Engineer: Which surface does this nanobody cover on its target, the 2-oxoglutarate dehydrogenase E2 component (dihydrolipoamide succinyltransferase) from Actinomycetes?

Target sequence: MAEILEVKVPHSGSVENVEINEWLVEVGATVEVDQVLADVSTDKVDTELVSPHAGRIVRLLFGEGDEVAVGTVVALMVAASVSEAEAEEALQGYRHASAE

Starting nanobody: QVQLQESGGGLVAAGGSLRLSCAASGNISSFGAMGWYRQAPGKERELVASITSGGDTDYADSVKGRFTISRDNAKNTVYLAMASLKPEDTAVYYCAALSGKGVSDLWLAFLANGYWGQGTQVTVSS

Folding the sequences together gives this model.
Amino acid sequence: MAEILEVKVPHSGSVENVEINEWLVEVGATVEVDQVLADVSTDKVDTELVSPHAGRIVRLLFGEGDEVAVGTVVALMVAASVSEAEAEEALQGYRHASAE
Amino acid sequence: QVQLQESGGGLVAAGGSLRLSCAASGNISSFGAMGWYRQAPGKERELVASITSGGDTDYADSVKGRFTISRDNAKNTVYLAMASLKPEDTAVYYCAALSGKGVSDLWLAFLANGYWGQGTQVTVSS
């Protein structure tokens, strides 16, 4: 099963929340490490969300105008070599909710 | 710390109705999406219905026309009105809440980032 790679809102000083202003990539895009994925805002500054992975975007979990906490998973990726079928299979198994 | 408390489950005859409630409390003042999931014995947890703070709803095909989701944003409370219940609806029903609004796969957003209740049993006798 292919590995699902998470893109999280990174910690930055005392910032607790960010707003996603604009996604600069779409599902299906292949990106490099540190490639800009979105313009985001905090209560202090506008900045950029960058990818911690090289690979292909398979899901964007939040949209433009959404405000999310630091640490929120906002996108899911796979390695660029993973097919669409393999990615969909991996997503079916992604972090099945623990019933605890 | 966020806590979700479900209520309203129980035993009901086929064709009957129930109304589930779930109140969210804790250190988050609002939730962009809330929803109901269910898990029958031996099965994976599945989406039943979801609702955004803007009132957009989504339903599993198996419950469309029988179940209605609604919410009270001021109380961070979500409701599920269930009608025309079938034995196949028997499951533990879980409330879920998401601090941001999901744009695409709300199921994945809830799985990745959601807060979950302890569940309430709904049993539909034939």

Analyst: Mostly through CDR3, it covers the target's strands and loops around Arg59, Leu61, Phe62 and Val73, plus a helix carrying Tyr94, Arg95 and His96. Numbering runs sequentially along each chain, with no antibody scheme. All structures and binding changes here are computed predictions, not laboratory measurements.

Engineer: With the starting nanobody as the template, meaning the best design so far, what does Ala112→Val do?

Analyst: Ala112, in CDR3, rests against target Val73 and Tyr94, and its backbone hydrogen-bonds to Arg95. The mutant is predicted to bind much more tightly and becomes the template. Valine keeps both packing partners and probably fills the hydrophobic space better, although that hydrogen bond and one between binder Val103 and target Leu61 disappear.

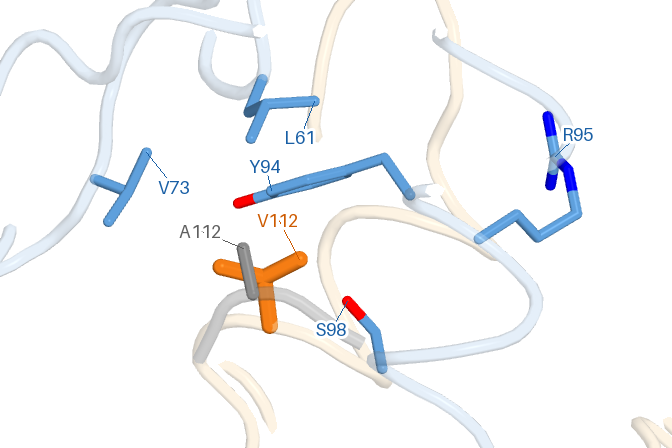
Ala112→Val, with the old side chain gray, the new one orange, and target residues including Val73 and Tyr94 blue. Here and below, any dashes link polar atoms that lie close in one sampled model; only those that persist from model to model count as bonds in the text.

Engineer: What about Gly100→Gln, earlier in CDR3?

Analyst: Gly100 only grazes target Phe62, Asp66 and Glu67. Predicted binding is far weaker. No reliable bound arrangement emerges, so contacts cannot explain it, but the loop may need glycine's small size or flexibility.

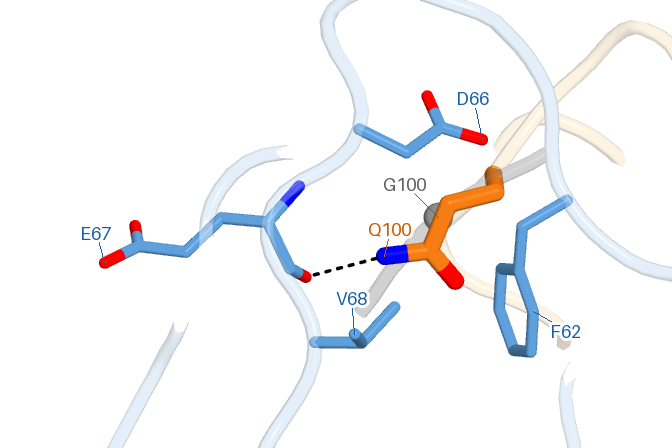
Gly100→Gln beside target Phe62, Asp66 and Glu67.

Engineer: And next door, Ser99→Arg?

Analyst: Ser99 hydrogen-bonds to the backbone of target Glu67. This mutant is predicted to bind worse. Arginine trades that bond for a salt bridge with Glu67 and a hydrogen bond to target Asn17. A short link to the backbone may hold the loop better than a long, flexible side chain.

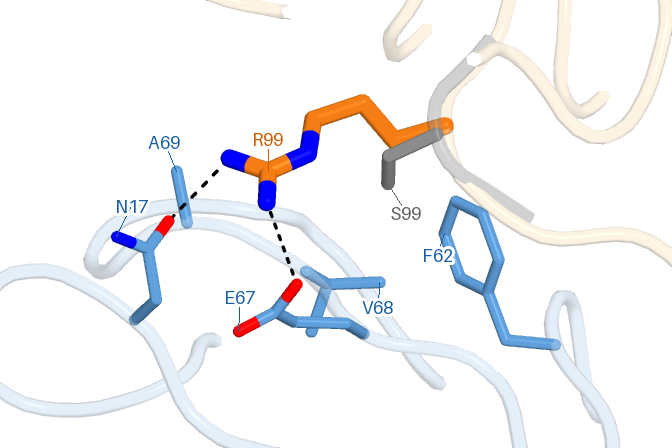
Ser99→Arg near target Asn17 and Glu67.

Engineer: How does Gly100→Gln/Ser104→Leu fare?

Analyst: Gly100 makes only glancing contact, while Ser104, also in CDR3, hydrogen-bonds to the backbone of target Leu60. The pair is predicted to bind far more weakly, with no trustworthy placement. Gly100→Gln alone does likewise, so the leucine's effect is unclear.

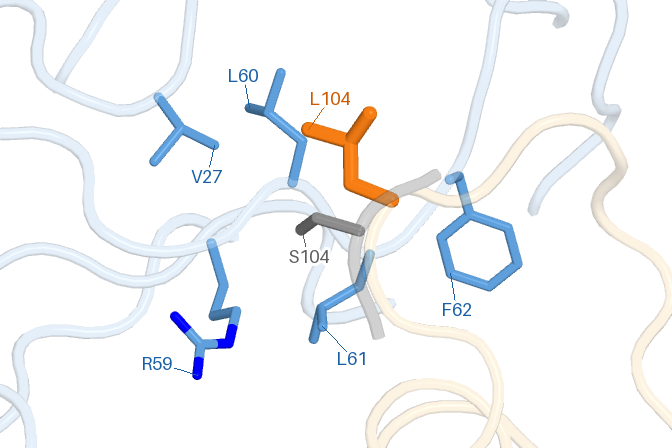
Ser104→Leu in the double mutant, overlaid on the template's pose near target Arg59, Leu60 and Leu61.

Engineer: What happens with Leu108→Asn?

Analyst: This CDR3 leucine lies against target Leu61, Tyr94 and Arg95. The prediction is much worse binding, and the complex is too uncertain to read. A shorter, polar amide is probably a poor cover for this largely nonpolar patch.

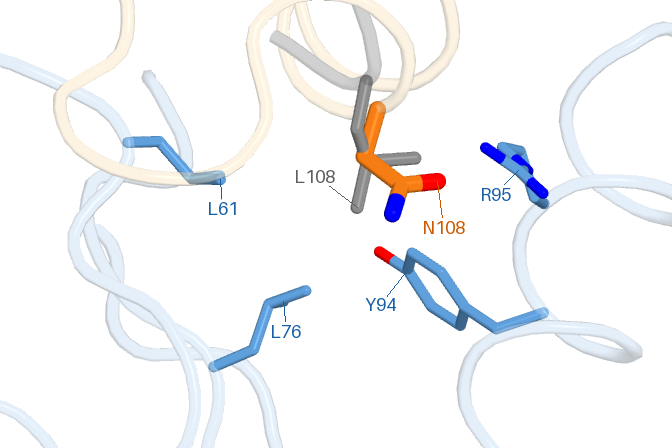
Leu108→Asn among target Leu61, Leu76, Tyr94 and Arg95.

Engineer: And Asp105→Glu?

Analyst: Asp105 in CDR3 leans on target Arg59 and forms salt bridges with it and Arg95. The mutant is predicted to bind more weakly. Both bridges survive, but other contacts go, including binder Ser99's bond to target Glu67. The extra length may nudge the loop out of position.

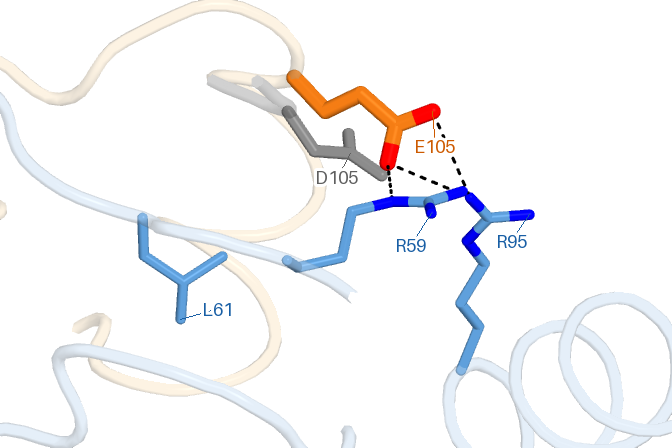
Asp105→Glu with target Arg59, Leu61 and Arg95.

Engineer: What about Trp107→Glu/Asn113→Ser, both in CDR3?

Analyst: Trp107 has no consistent partner. Asn113 touches target Phe62, Thr72 and Val73 and hydrogen-bonds to Val73's backbone. This mutant is predicted to bind far better, so both mutations join Val112 in the template. Glu107 forms a salt bridge with target Arg95, while Ser113 keeps the Phe62 contact and the backbone bond. Charge pairing and reduced bulk could each help, but their contributions cannot be separated.

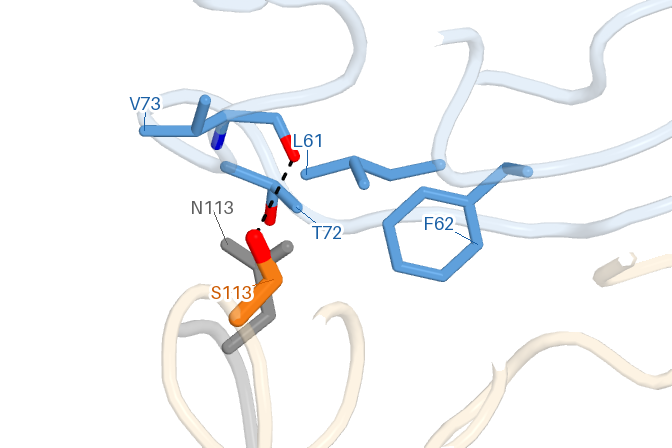
Asn113→Ser from the double mutant, beside target Phe62, Thr72 and Val73.

Engineer: On this template, what does Gly100→Gln/Ser104→Leu do?

Analyst: Gly100 still skims target Phe62, Asp66 and Glu67, and Ser104 now only brushes target Leu60. Binding is predicted to be worse. Gln100 meets target Phe62, Asp66 and Val68 and bonds to Glu67's backbone, while Leu104 lies along target Leu60 to Gly63. Binder Ser99 and Ser113 lose their hydrogen bonds, suggesting that the new contacts displace more useful ones.

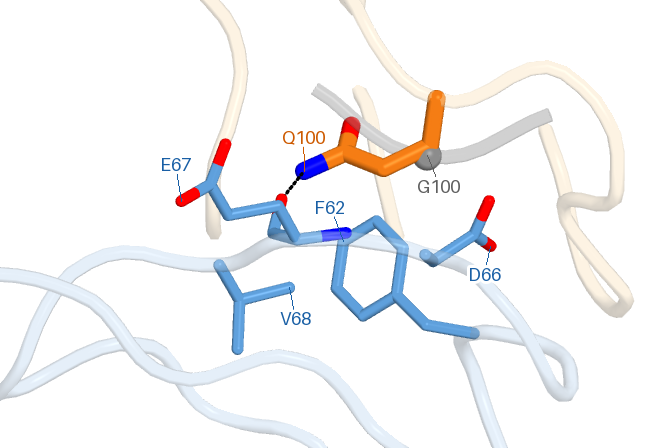
Gly100→Gln from the double mutant, with target Phe62, Asp66, Glu67 and Val68.

Engineer: And Gly100→Gln alone here?

Analyst: It replaces the same lightly touching glycine, and the mutant is predicted to bind much more weakly. Glutamine contacts target Phe62 and hydrogen-bonds to Leu61's backbone, perhaps distorting the loop to fit. The double mutant loses less, so Leu104 appears to soften the damage on this template.

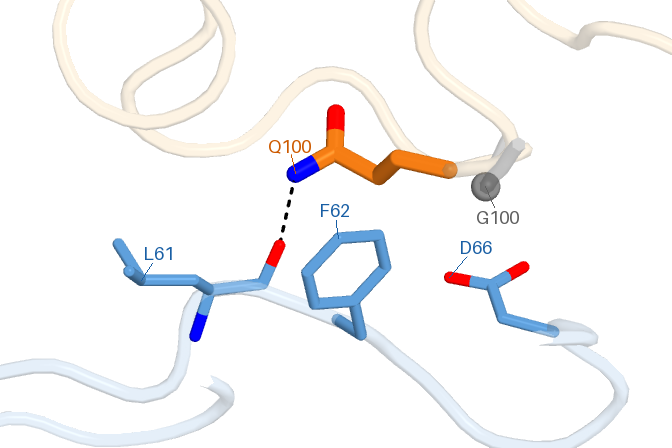
Gly100→Gln near target Leu61, Phe62 and Asp66.

Engineer: How does Ser99→Arg behave on this template?

Analyst: Ser99 still holds the backbone of target Glu67, and replacing it again gives weaker predicted binding. Arginine reaches target Asn17, Glu67 and Val68, but even its salt bridge with Glu67 apparently cannot compensate for serine's compact bond.

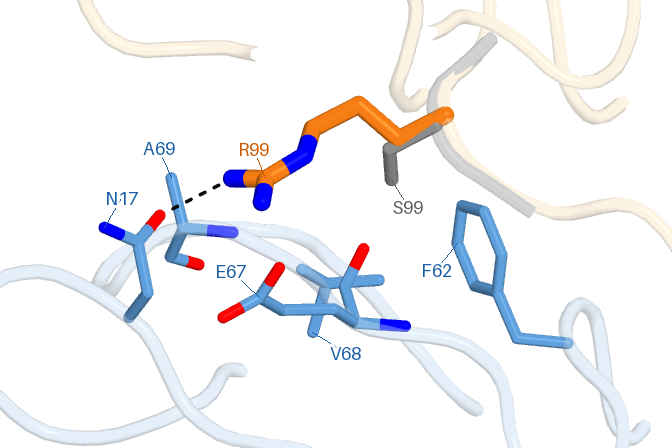
Ser99→Arg alongside target Asn17, Glu67 and Val68.

Engineer: What does Ala109→Ile change?

Analyst: Ala109, in CDR3, sits on target Leu61. The mutant is predicted to bind worse. Isoleucine also reaches target Phe62, but binder Leu98 loses its contact there, and binder Asp105 loses its bridge to target Arg59. The added bulk probably shifts its neighbors.

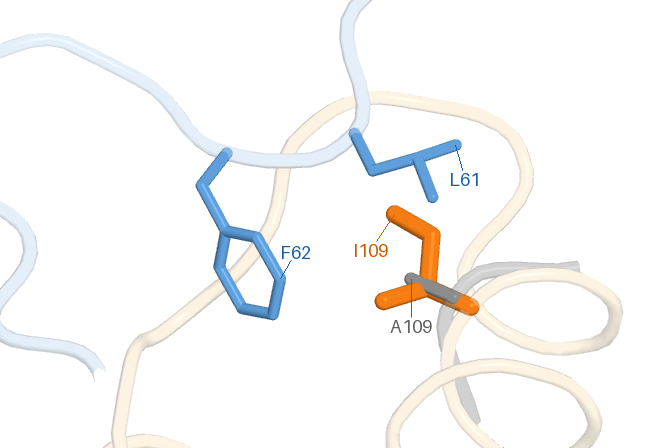
Ala109→Ile against target Leu61 and Phe62.

Engineer: And Val112→Gln?

Analyst: Val112 nestles among target Leu61, Val73 and Tyr94. With glutamine, the nanobody is predicted to bind more weakly. It keeps those partners and adds hydrogen bonds to target Tyr94 and Ser98, while binder Glu107 loses its salt bridge. The new bonds may not repay the cost of burying an amide in a hydrophobic site.

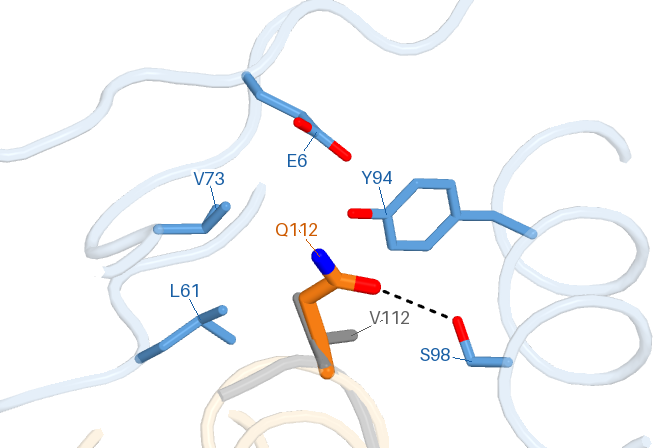
Val112→Gln among target Leu61, Val73, Tyr94 and Ser98.

Engineer: What about its neighbor, Leu111→Tyr?

Analyst: Leu111 covers Ser98 and Ala99 on the target's helix. Worse binding is predicted. Tyrosine contacts target Arg95 and Ala99, while binder framework residues Glu44 and Arg45 lose contacts with Ala99. The larger ring may push the helix end away from the framework.

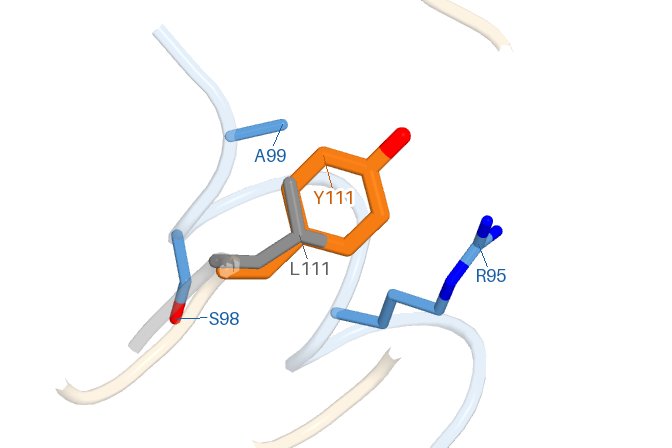
Leu111→Tyr beside target Arg95, Ser98 and Ala99.

Engineer: How does Ser113→Leu turn out?

Analyst: Ser113 touches target Phe62 and hydrogen-bonds to Val73's backbone. This mutant is predicted to bind far worse and has no dependable docked position. Leucine's side chain cannot form that bond, a plausible cause.

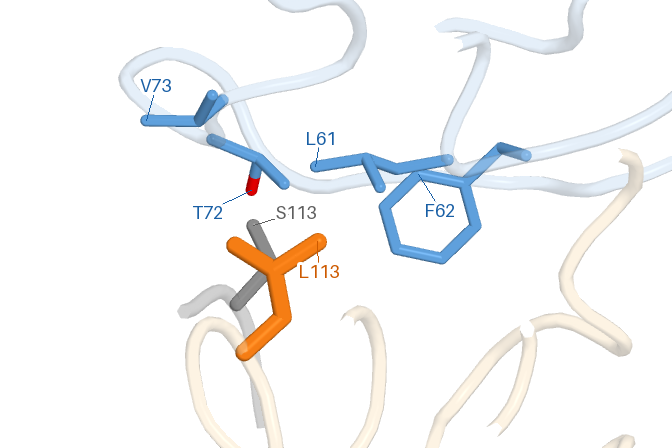
Ser113→Leu near target Phe62, Thr72 and Val73.

Engineer: And Ser113→Thr?

Analyst: The serine starts with those same contacts to target Phe62 and Val73. Predicted binding is much weaker here too. Threonine touches both, plus target Thr72, but loses the hydrogen bond despite having a hydroxyl. Asparagine and serine both make that bond, so threonine's branching probably spoils its geometry.

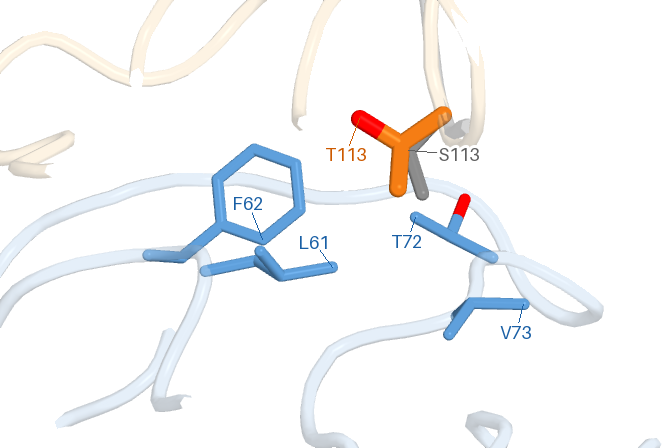
Ser113→Thr with target Phe62, Thr72 and Val73.

Engineer: What does Leu108→Ile do?

Analyst: In this template, Leu108 rests on target Tyr94 and Arg95. The mutant is predicted to bind more tightly and becomes the template. Isoleucine keeps both contacts and adds target Leu91, although binder Val112 loses touch with target Leu61. Unlike asparagine it stays hydrophobic, and its shape seems to suit the helix better than leucine's.

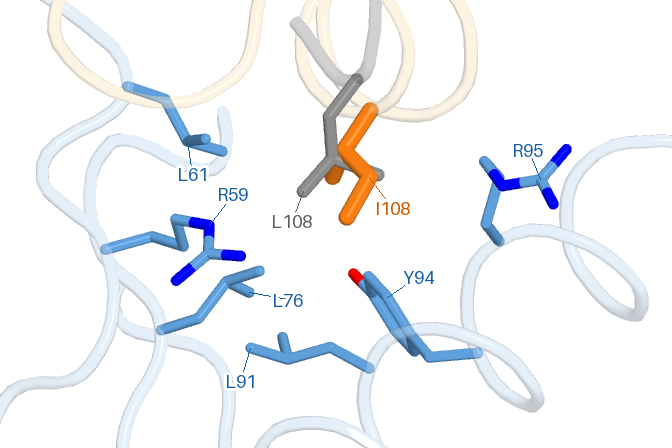
Leu108→Ile beside target Leu91, Tyr94 and Arg95.

Engineer: And Ser104→Gln?

Analyst: Here Ser104 touches target Arg59 and bonds to Leu60's backbone through both its side chain and its own backbone. Predicted binding is essentially unchanged, so the template keeps serine. Glutamine preserves the backbone pairing and reaches target Val27, perhaps offsetting the lost side-chain bond.

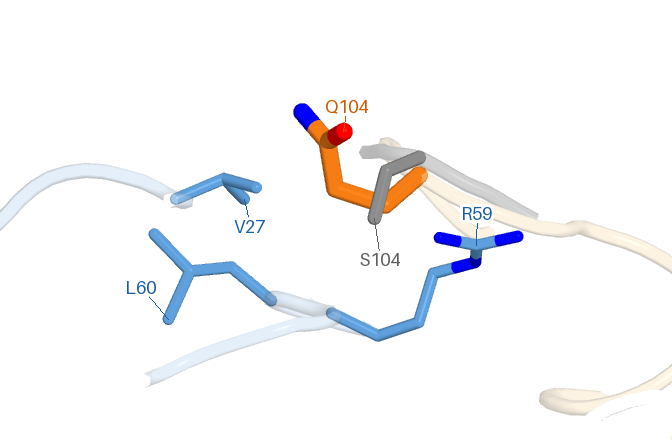
Ser104→Gln near target Val27, Arg59 and Leu60.

Engineer: Which design comes out best overall?

Analyst: It carries Trp107→Glu/Leu108→Ile/Ala112→Val/Asn113→Ser and is predicted to bind far more tightly than the start, with a confidently modelled interface.

Final nanobody: QVQLQESGGGLVAAGGSLRLSCAASGNISSFGAMGWYRQAPGKERELVASITSGGDTDYADSVKGRFTISRDNAKNTVYLAMASLKPEDTAVYYCAALSGKGVSDLEIAFLVSGYWGQGTQVTVSS

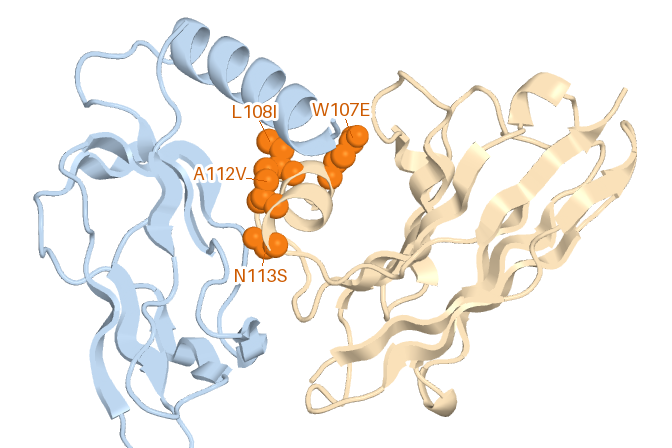
The final complex, with the target pale blue, the binder pale orange and side chains that differ from the start as orange spheres.

Engineer: So what does this target want from a binder?

Analyst: The predictions favor a CDR3 with branched hydrophobic side chains at its center: Ile108 against target Leu91 and Tyr94, and Val112 against target Val73 and Tyr94. Around these, they favor binder Ser99 and Ser113 bonding to the target backbone at Glu67 and Val73, and acidic Asp105 and Glu107 facing target Arg59 and Arg95, though the gain from Glu107 and Ser113 is seen only jointly. Binder Leu98 and Val103 cover target Phe62, while framework Glu44 and Arg45 hold the helix end.

Binder position 104 tolerates glutamine. Elsewhere, the predictions argue against polar amides at 108 and 112, leucine or threonine at 113, and the larger side chains tried at 99, 100, 105, 109 and 111, where any added contacts tend to come at the expense of existing ones.